# An antibody Fv against Mycoplasma genitalium Prp

The starting design was an antibody Fv set against the ribosomal processing cysteine protease Prp of Mycoplasma genitalium. CDR-H2 lay across the target's strands, while VL reached the neighbouring loops and helical residues. Nothing was measured experimentally; all structures and binding effects are computed predictions.

Target: MIKINISQNFLVAKGHALFAEKGKDIVCAAISGIIFGGVAWFEPDKIEFTENKLVPSIALKLIDPTPNVAVAFSVITVQLKAIANSYPNHIVINEESYE

Starting design: VH: EVQLVESGGGLVQPGGSLRLSCAASGFTISDYEMNWVRQAPGKGLEWVGEILSEKFLETTHYAESVKGRFTISRDDSKNSLYLQMNSLKTEDTAVYYCAREPGDEGEDEDEKIEEVPWGQGTTVTVSS VL: DIVMTQTPLSLSVTPGQPASISCKSSQSLTYSDGNSSLNWVLQKPGQSPQRLIYEASKRLSGVPDRFSGSGSGTDFTLKISRVEAEDVGVYYCMQSYDNSTFGQGTKLEIK

Here is the predicted structure of the unmutated complex.
Amino acid sequence: MIKINISQNFLVAKGHALFAEKGKDIVCAAISGIIFGGVAWFEPDKIEFTENKLVPSIALKLIDPTPNVAVAFSVITVQLKAIANSYPNHIVINEESYE
Amino acid sequence: EVQLVESGGGLVQPGGSLRLSCAASGFTISDYEMNWVRQAPGKGLEWVGEILSEKFLETTHYAESVKGRFTISRDDSKNSLYLQMNSLKTEDTAVYYCAREPGDEGEDEDEKIEEVPWGQGTTVTVSS
Amino acid sequence: DIVMTQTPLSLSVTPGQPASISCKSSQSLTYSDGNSSLNWVLQKPGQSPQRLIYEASKRLSGVPDRFSGSGSGTDFTLKISRVEAEDVGVYYCMQSYDNSTFGQGTKLEIK
Repeated sequence: MIKINISQNFLVAKGHALFAEKGKDIVCAAISGIIFGGVAWFEPDKIEFTENKLVPSIALKLIDPTPNVAVAFSVITVQLKAIANSYPNHIVINEESYE
Repeated sequence: EVQLVESGGGLVQPGGSLRLSCAASGFTISDYEMNWVRQAPGKGLEWVGEILSEKFLETTHYAESVKGRFTISRDDSKNSLYLQMNSLKTEDTAVYYCAREPGDEGEDEDEKIEEVPWGQGTTVTVSS
Repeated sequence: DIVMTQTPLSLSVTPGQPASISCKSSQSLTYSDGNSSLNWVLQKPGQSPQRLIYEASKRLSGVPDRFSGSGSGTDFTLKISRVEAEDVGVYYCMQSYDNSTFGQGTKLEIK
């Protein structure tokens, strides 16, 4: 089970699917491709990306996002939600409401 | 010296509430993932939940047996971790420990991660 | 939840002899880089738990080299090359691949 927390400005994911063995699980491959592939699009000064393989977790935080950065982030989150809808036993997404 | 000290345990009736504390010294608690683990009398260890470090936005996760009843939080100004326990059941009777997960330091083969000793634990008894 | 199954649940060993504890997980604990999210925890009599091994095979600082962990995927082993009196207690495997779960524990005693 991978647990994903999403808001407008951040994504935090924890679970085995982030770092699972390649070629063994199509859901793990999809999640990894969406997150790590999506991260590669951003210029380094537009995001803060942190990972820890030991725990295992990633965090993606947008830094003062422009409309283009916000759209790119939303493509990542829309794709993650689509995978979660298809595989509810593998992925749980919690959307954070901000206050 | 690096230490974790749990406190706040006691006797409480079913349906009651209790707040446990875990004071950290010798390291900055917000830099690490922290866990609560419990041990019922004469039983094995059971994970209760976690709070991720500040870099991972303090995201929390819980065992199914406590989800919706327990809340983990942190107070960085006091370098302390908390476990708020609500709607307590007799099955929650246990010694409660806090534990630090290792950081990603010492990724070299020559470096070994130092374990922070678990505290002595704090005992929660839920009984009529 | 990932189920962790330990065997044996109890082990009685003559001092100086080796000991071996098996841990099996209900799903793979191995990442794409080959590391595994498997820990070994010891609780000595009357004491708090302490971690001995992380990432299946890496000893924490201060853990004697007679303790060694091995395995990958779903099968893991803790070995003690020469058991000493101070090694008595309950050994747990614990996965941190998902929401952490513990094995049932293996009680190690001296004959």

Numbering is sequential along each chain. Binder residues are marked VH or VL, and unmarked residues belong to the target. Each variant was built on the best design so far, called the parent.

## The CDR-L1 edge and the strand face

The first variant combined VH D104P, where aspartate grazed E51 and N52, with VL T30L, where threonine rested against E21. It was predicted to perform like the parent and was not kept. Proline packed against N52 and leucine made a backbone hydrogen bond with E21, but the salt bridge from VL D98 to K3 disappeared, perhaps offsetting those gains.

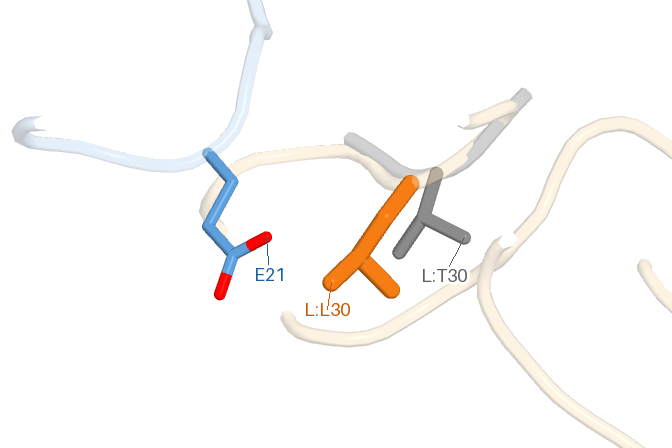
VL T30L beside E21, with the old side chain gray, the new one orange and the target blue. Throughout, dashed lines are the polar contacts of just the one model drawn; the text goes by what most predictions agree on, which may be fewer bonds.

VH L57V shortened a leucine lying on F10 and V12, and VL T30V replaced the threonine against E21. Together they shifted predicted binding slightly for the better, giving a new parent. VH V57 kept both hydrophobic partners, while VL V30 made no lasting contact. The contacts do not explain the gain.

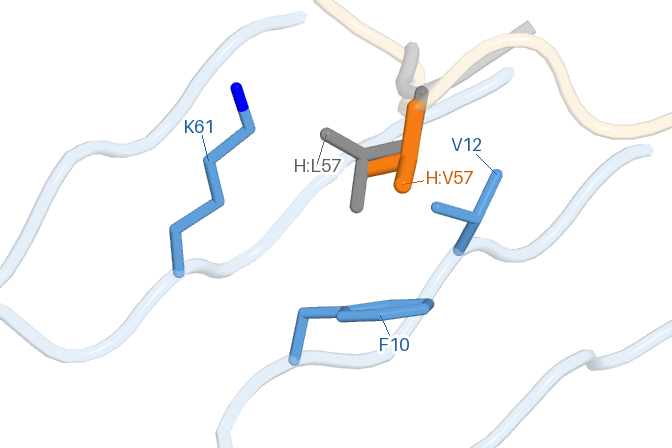
VH L57V with F10, V12 and K61.

VH K55A removed a lysine resting on T50, and VH E105Q neutralized a glutamate with no stable partner. Relative to the parent, predicted binding was about the same, so neither was kept. The alanine's backbone hydrogen-bonded to K61, while VL S32 lost its backbone bond with F19, possibly an even trade.

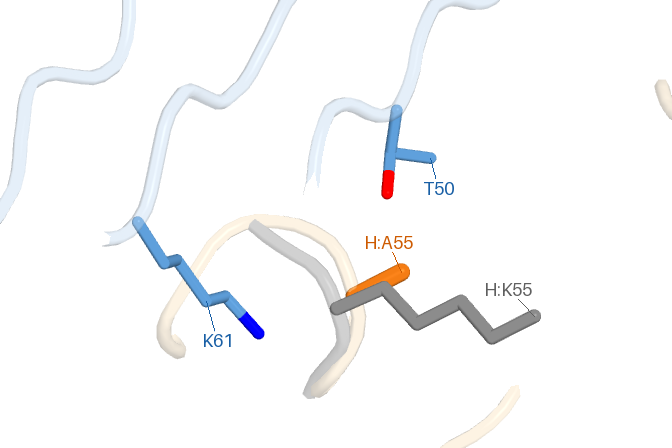
VH K55A with T50 and K61.

VH E33I, VH K55L and VH V57F replaced, respectively, the salt bridge partner of K14, the lysine on T50 and the valine on F10 and V12. This variant was predicted to fall far short of the parent. It could not be placed reliably on the target, leaving the cause unclear.

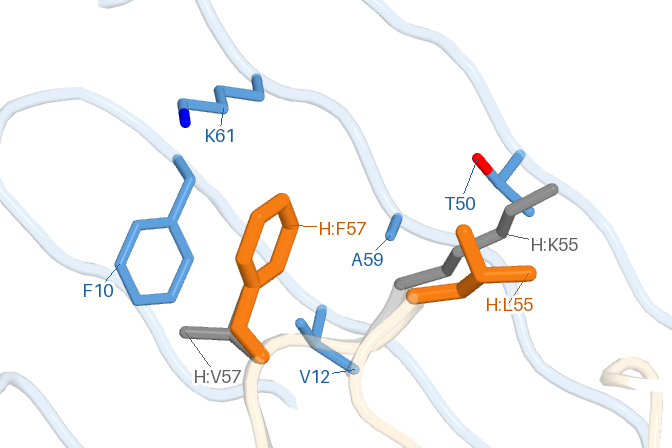
VH V57F and VH K55L with F10, V12, T50, A59 and K61.

## CDR-H1, CDR-H2 and the T50 to K61 segment

VH E33Y replaced the glutamate paired with K14, and VH F56M replaced a ring covering V12, T50 to N52 and S57 to A59. The pair greatly improved predicted binding and was carried forward. Tyrosine hydrogen-bonded to N52 and S57 and packed against N52 and V55, while methionine kept all the ring's partners except N52. Tyrosine's ring and hydroxyl plausibly suit this partly polar patch, though this variant could not separate the two changes.

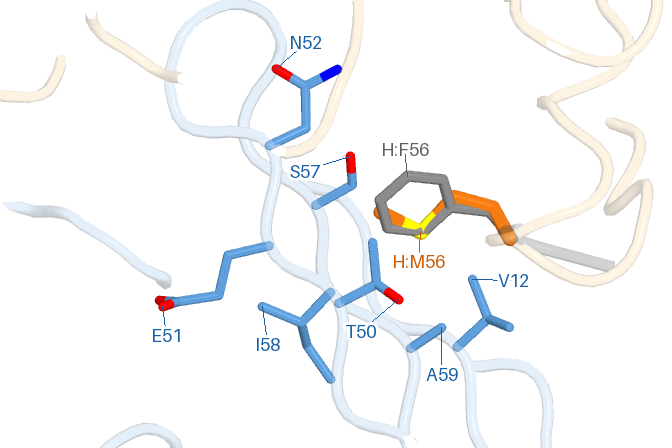
VH F56M with V12, T50 to N52 and S57 to A59.

Next came VH K55A at the T50 contact, VH M56F on the broad strand patch, and VL L60F at a leucine without a target partner. Predicted binding stayed near that of the parent, which was retained. Phenylalanine regained N52, and the backbones of VH E54 and VH A55 bonded to K61. Losses, including the bond from VH Y33 to N52, may have balanced this.

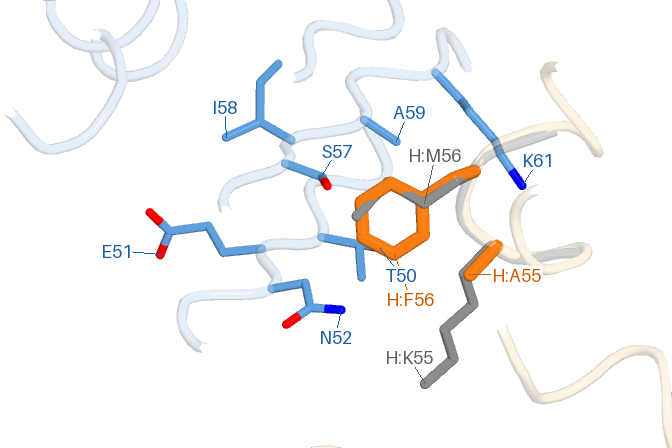
VH M56F and VH K55A with T50 to N52, S57 to A59 and K61.

VH K55A and VH M56F, at the same strand contacts, were then joined by VH Y33E, removing the tyrosine on N52, V55 and S57. The variant was predicted to underperform the parent by a wide margin. Glutamate recovered the K14 salt bridge and touched V55, but bonded to neither N52 nor S57. Since the other two changes had just been tolerated, losing tyrosine was the likely cause.

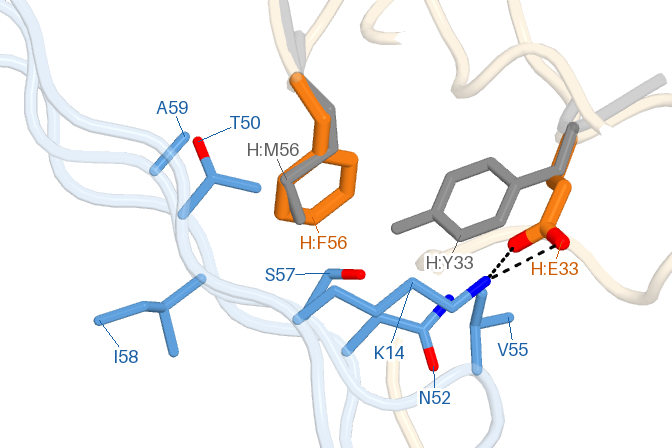
VH M56F and VH Y33E with K14, T50, N52, V55 and S57 to A59.

VH Y33E removed that tyrosine again, now alongside VH E105Q at the unengaged CDR-H3 glutamate. Predicted binding shifted sharply for the worse. VH E33 paired with K14, and glutamine found no partner. The salt bridge seemed a poor substitute for tyrosine's packing and hydrogen bonds, perhaps because charged groups are costly to strip of water.

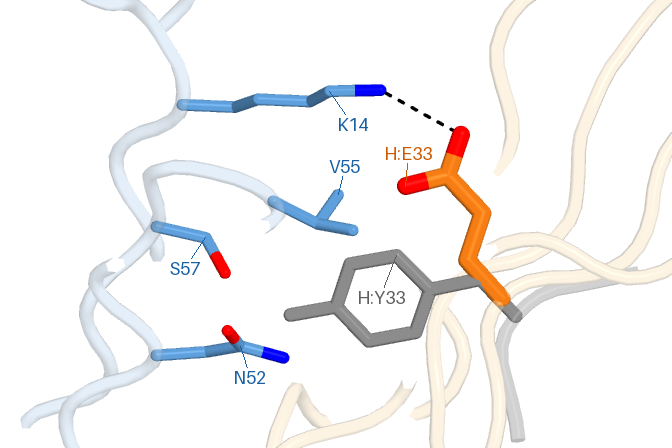
VH Y33E with K14, N52, V55 and S57.

VH M56W enlarged the methionine on the strand patch, VH G103L replaced a glycine grazing L54, and VH D108E lengthened an unengaged aspartate. Relative to the parent, this variant was expected to bind far worse. No dependable binding arrangement emerged. Tryptophan may have been too bulky, or CDR-H3 may have needed glycine's flexibility.

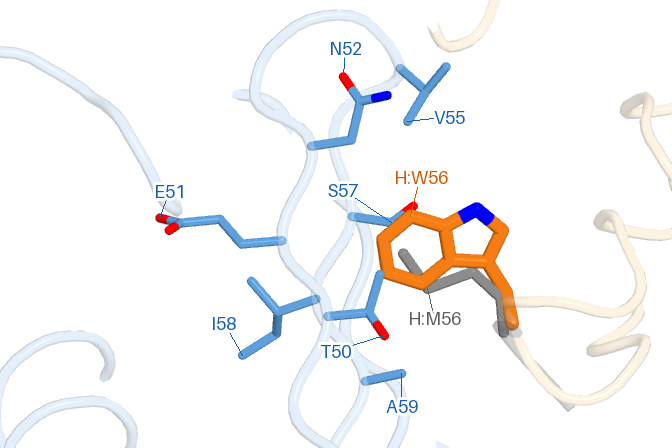
VH M56W with T50 to N52, V55 and S57 to A59.

## CDR-L3 and the flanks of CDR-H2

VH V57L changed the valine on F10, V12 and K61, VL S32Y the serine on F19, and VL Y97H the tyrosine packed and hydrogen-bonded against H16. The variant was predicted to underperform the parent. The new tyrosine bonded to F19 and E51, and histidine to the backbones of H16 and A17, but leucine lost K61 and VH Y33 lost its N52 bond. These mixed contacts do not clearly explain the decline.

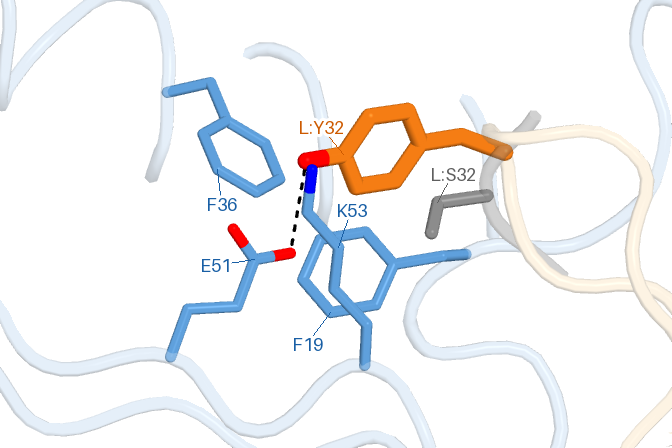
VL S32Y with F19, F36, E51 and K53, with the old binder laid onto the new pose.

VH M56F and VH V57K altered the neighbouring hydrophobic strand contacts, while VL N99D replaced an asparagine hydrogen-bonded to K3. They left predicted binding about where it was and were not kept. Phenylalanine reached N52, and lysine still packed against F10 and V12, presumably through its aliphatic stem. VL D99 formed a salt bridge with K3 as VL D98 lost its own, suggesting a simple exchange.

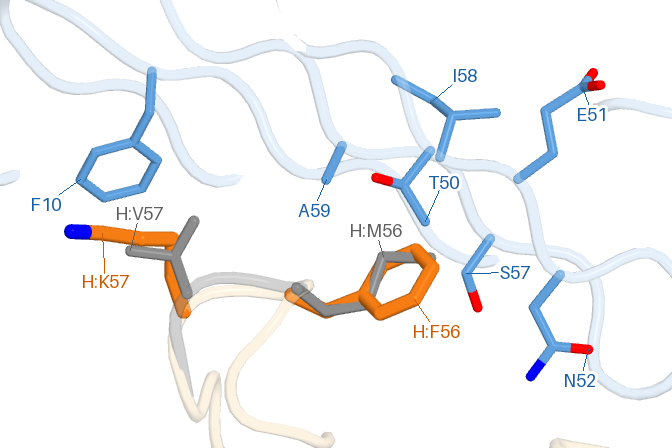
VH M56F and VH V57K with F10, T50 to N52 and S57 to A59.

VH M56F and VH V57F put rings in place of the methionine on the strand patch and the valine on F10, V12 and K61. Binding was expected to match the parent's, and the parent stayed. VH F56 added N52 and VH F57 kept all of valine's partners, so the latter site seemed to accept bulk without rewarding it.

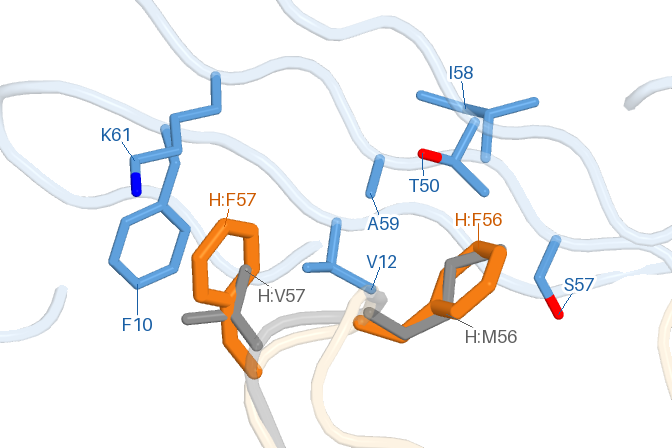
VH M56F and VH V57F with F10, V12, T50, S57 to A59 and K61.

VH K55L replaced the lysine on T50, VH I113L an isoleucine brushing L54, and VL D98A the aspartate paired with K3. The variant was predicted to perform far below the parent, and its placement was uncertain. Removing the acid near K3 may have hurt, although VH K55L had also appeared in an earlier variant that failed to settle.

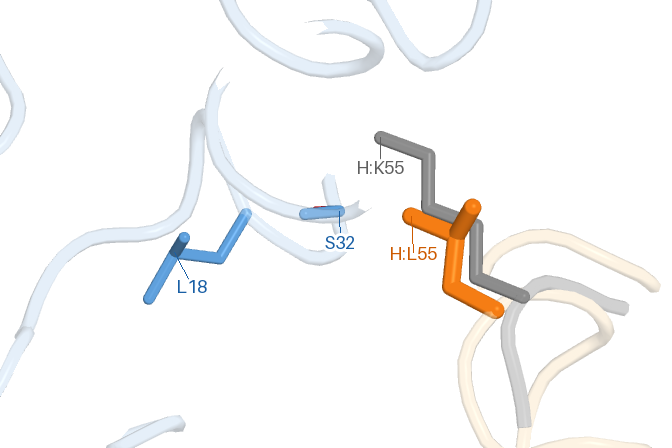
VH K55L with target L18 and S32, with the old binder laid onto the new pose.

VH Y33R replaced the tyrosine on N52, V55 and S57, together with VH V57K at the F10, V12 and K61 contact and VL N99D at K3. Predicted binding dropped steeply. Arginine kept V55 but brought positive charge close to K14. Lysine paired with E48 while sitting near the like-charged K61, and aspartate paired with K3. Those two changes had been tolerated earlier, pointing again to the replacement of tyrosine.

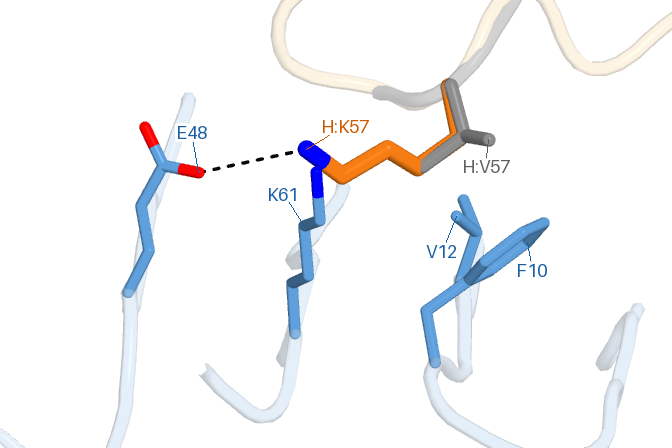
VH V57K with F10, V12, E48 and K61.

VH M56F on the strand patch was paired with VH E105Q at the unengaged glutamate. Relative to the parent, predicted binding was about the same, and neither was kept. Phenylalanine added N52, which glutamine only brushed, suggesting that methionine and phenylalanine covered this surface about equally well.

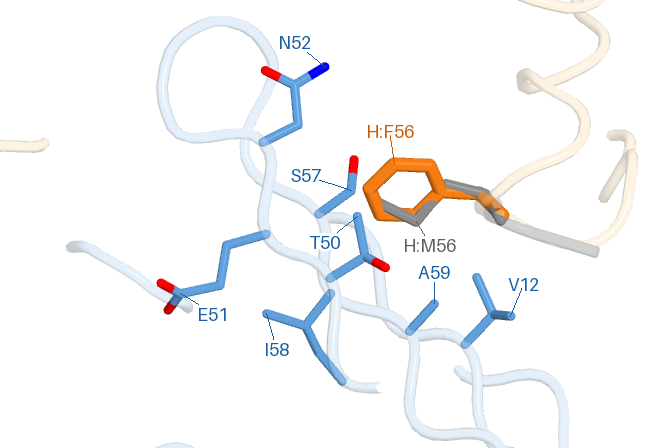
VH M56F with V12, T50 to N52 and S57 to A59.

VH L52R replaced a leucine lying against K14, and VL Y97A removed the ring on H16. The variant was predicted to trail the parent badly and had no trustworthy pose. Repulsion from K14 and lost packing on H16 were both plausible causes.

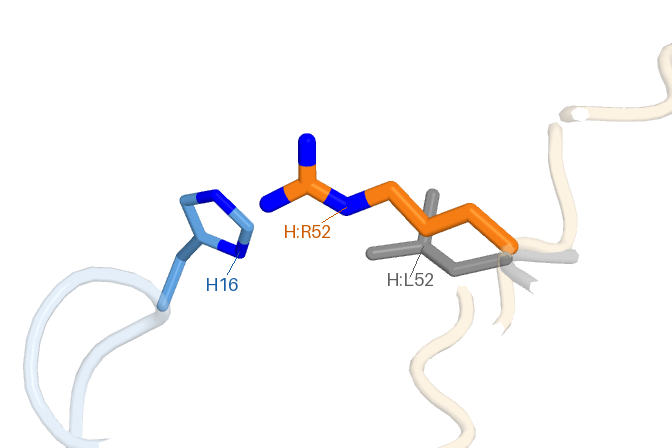
VH L52R with H16, with the old binder laid onto the new pose.

VH K55A, VH M56F and VL N99D changed the lysine on T50, the methionine on the strand patch and the asparagine bonded to K3. They shifted predicted binding favorably and were kept. The backbones of VH E54 and VH A55 bonded to K61, phenylalanine reached N52, and VL D99 took over the K3 salt bridge from VL D98. Each change had appeared in variants that only matched their parent, so the gain may have depended on the combination.

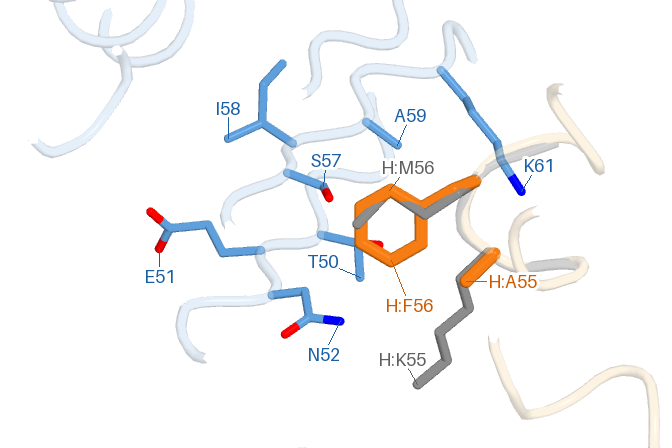
VH M56F and VH K55A with T50 to N52, S57 to A59 and K61.

## The whole interface

That variant was the best overall, with a confidently modelled interface and far better predicted binding than the start. It carried VH E33Y, VH K55A, VH L57V, VL T30V and VL N99D.

Final design: VH: EVQLVESGGGLVQPGGSLRLSCAASGFTISDYYMNWVRQAPGKGLEWVGEILSEAFVETTHYAESVKGRFTISRDDSKNSLYLQMNSLKTEDTAVYYCAREPGDEGEDEDEKIEEVPWGQGTTVTVSS VL: DIVMTQTPLSLSVTPGQPASISCKSSQSLVYSDGNSSLNWVLQKPGQSPQRLIYEASKRLSGVPDRFSGSGSGTDFTLKISRVEAEDVGVYYCMQSYDDSTFGQGTKLEIK

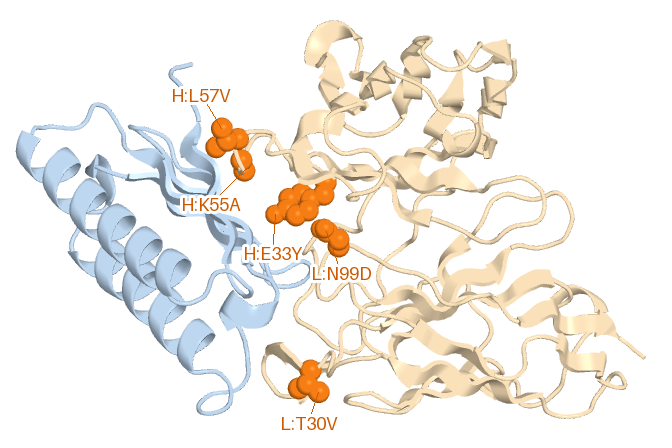
The final complex, with the target pale blue, the binder pale orange and side chains that differ from the start as orange spheres.

The predictions most clearly favored tyrosine at VH 33, packed against N52 and V55 and hydrogen-bonded to S57. On the strands they favored phenylalanine or methionine at VH 56, while VH 57 accepted varied side chains over F10 and V12, with valine sufficient. Alanine at VH 55, with its backbone bonded to K61, and aspartate at VL 99, facing K3, were favored in combination with VH F56. The best design also retained VH E50 and VH L52 against K14, and VL Y97 against H16.

The predictions argued against glutamate or arginine at VH 33. Leucine at VH 55 or VH 103, tryptophan at VH 56, arginine at VH 52 and alanine at VL 97 or VL 98 also deserve caution, though each was tested only alongside other suspect changes.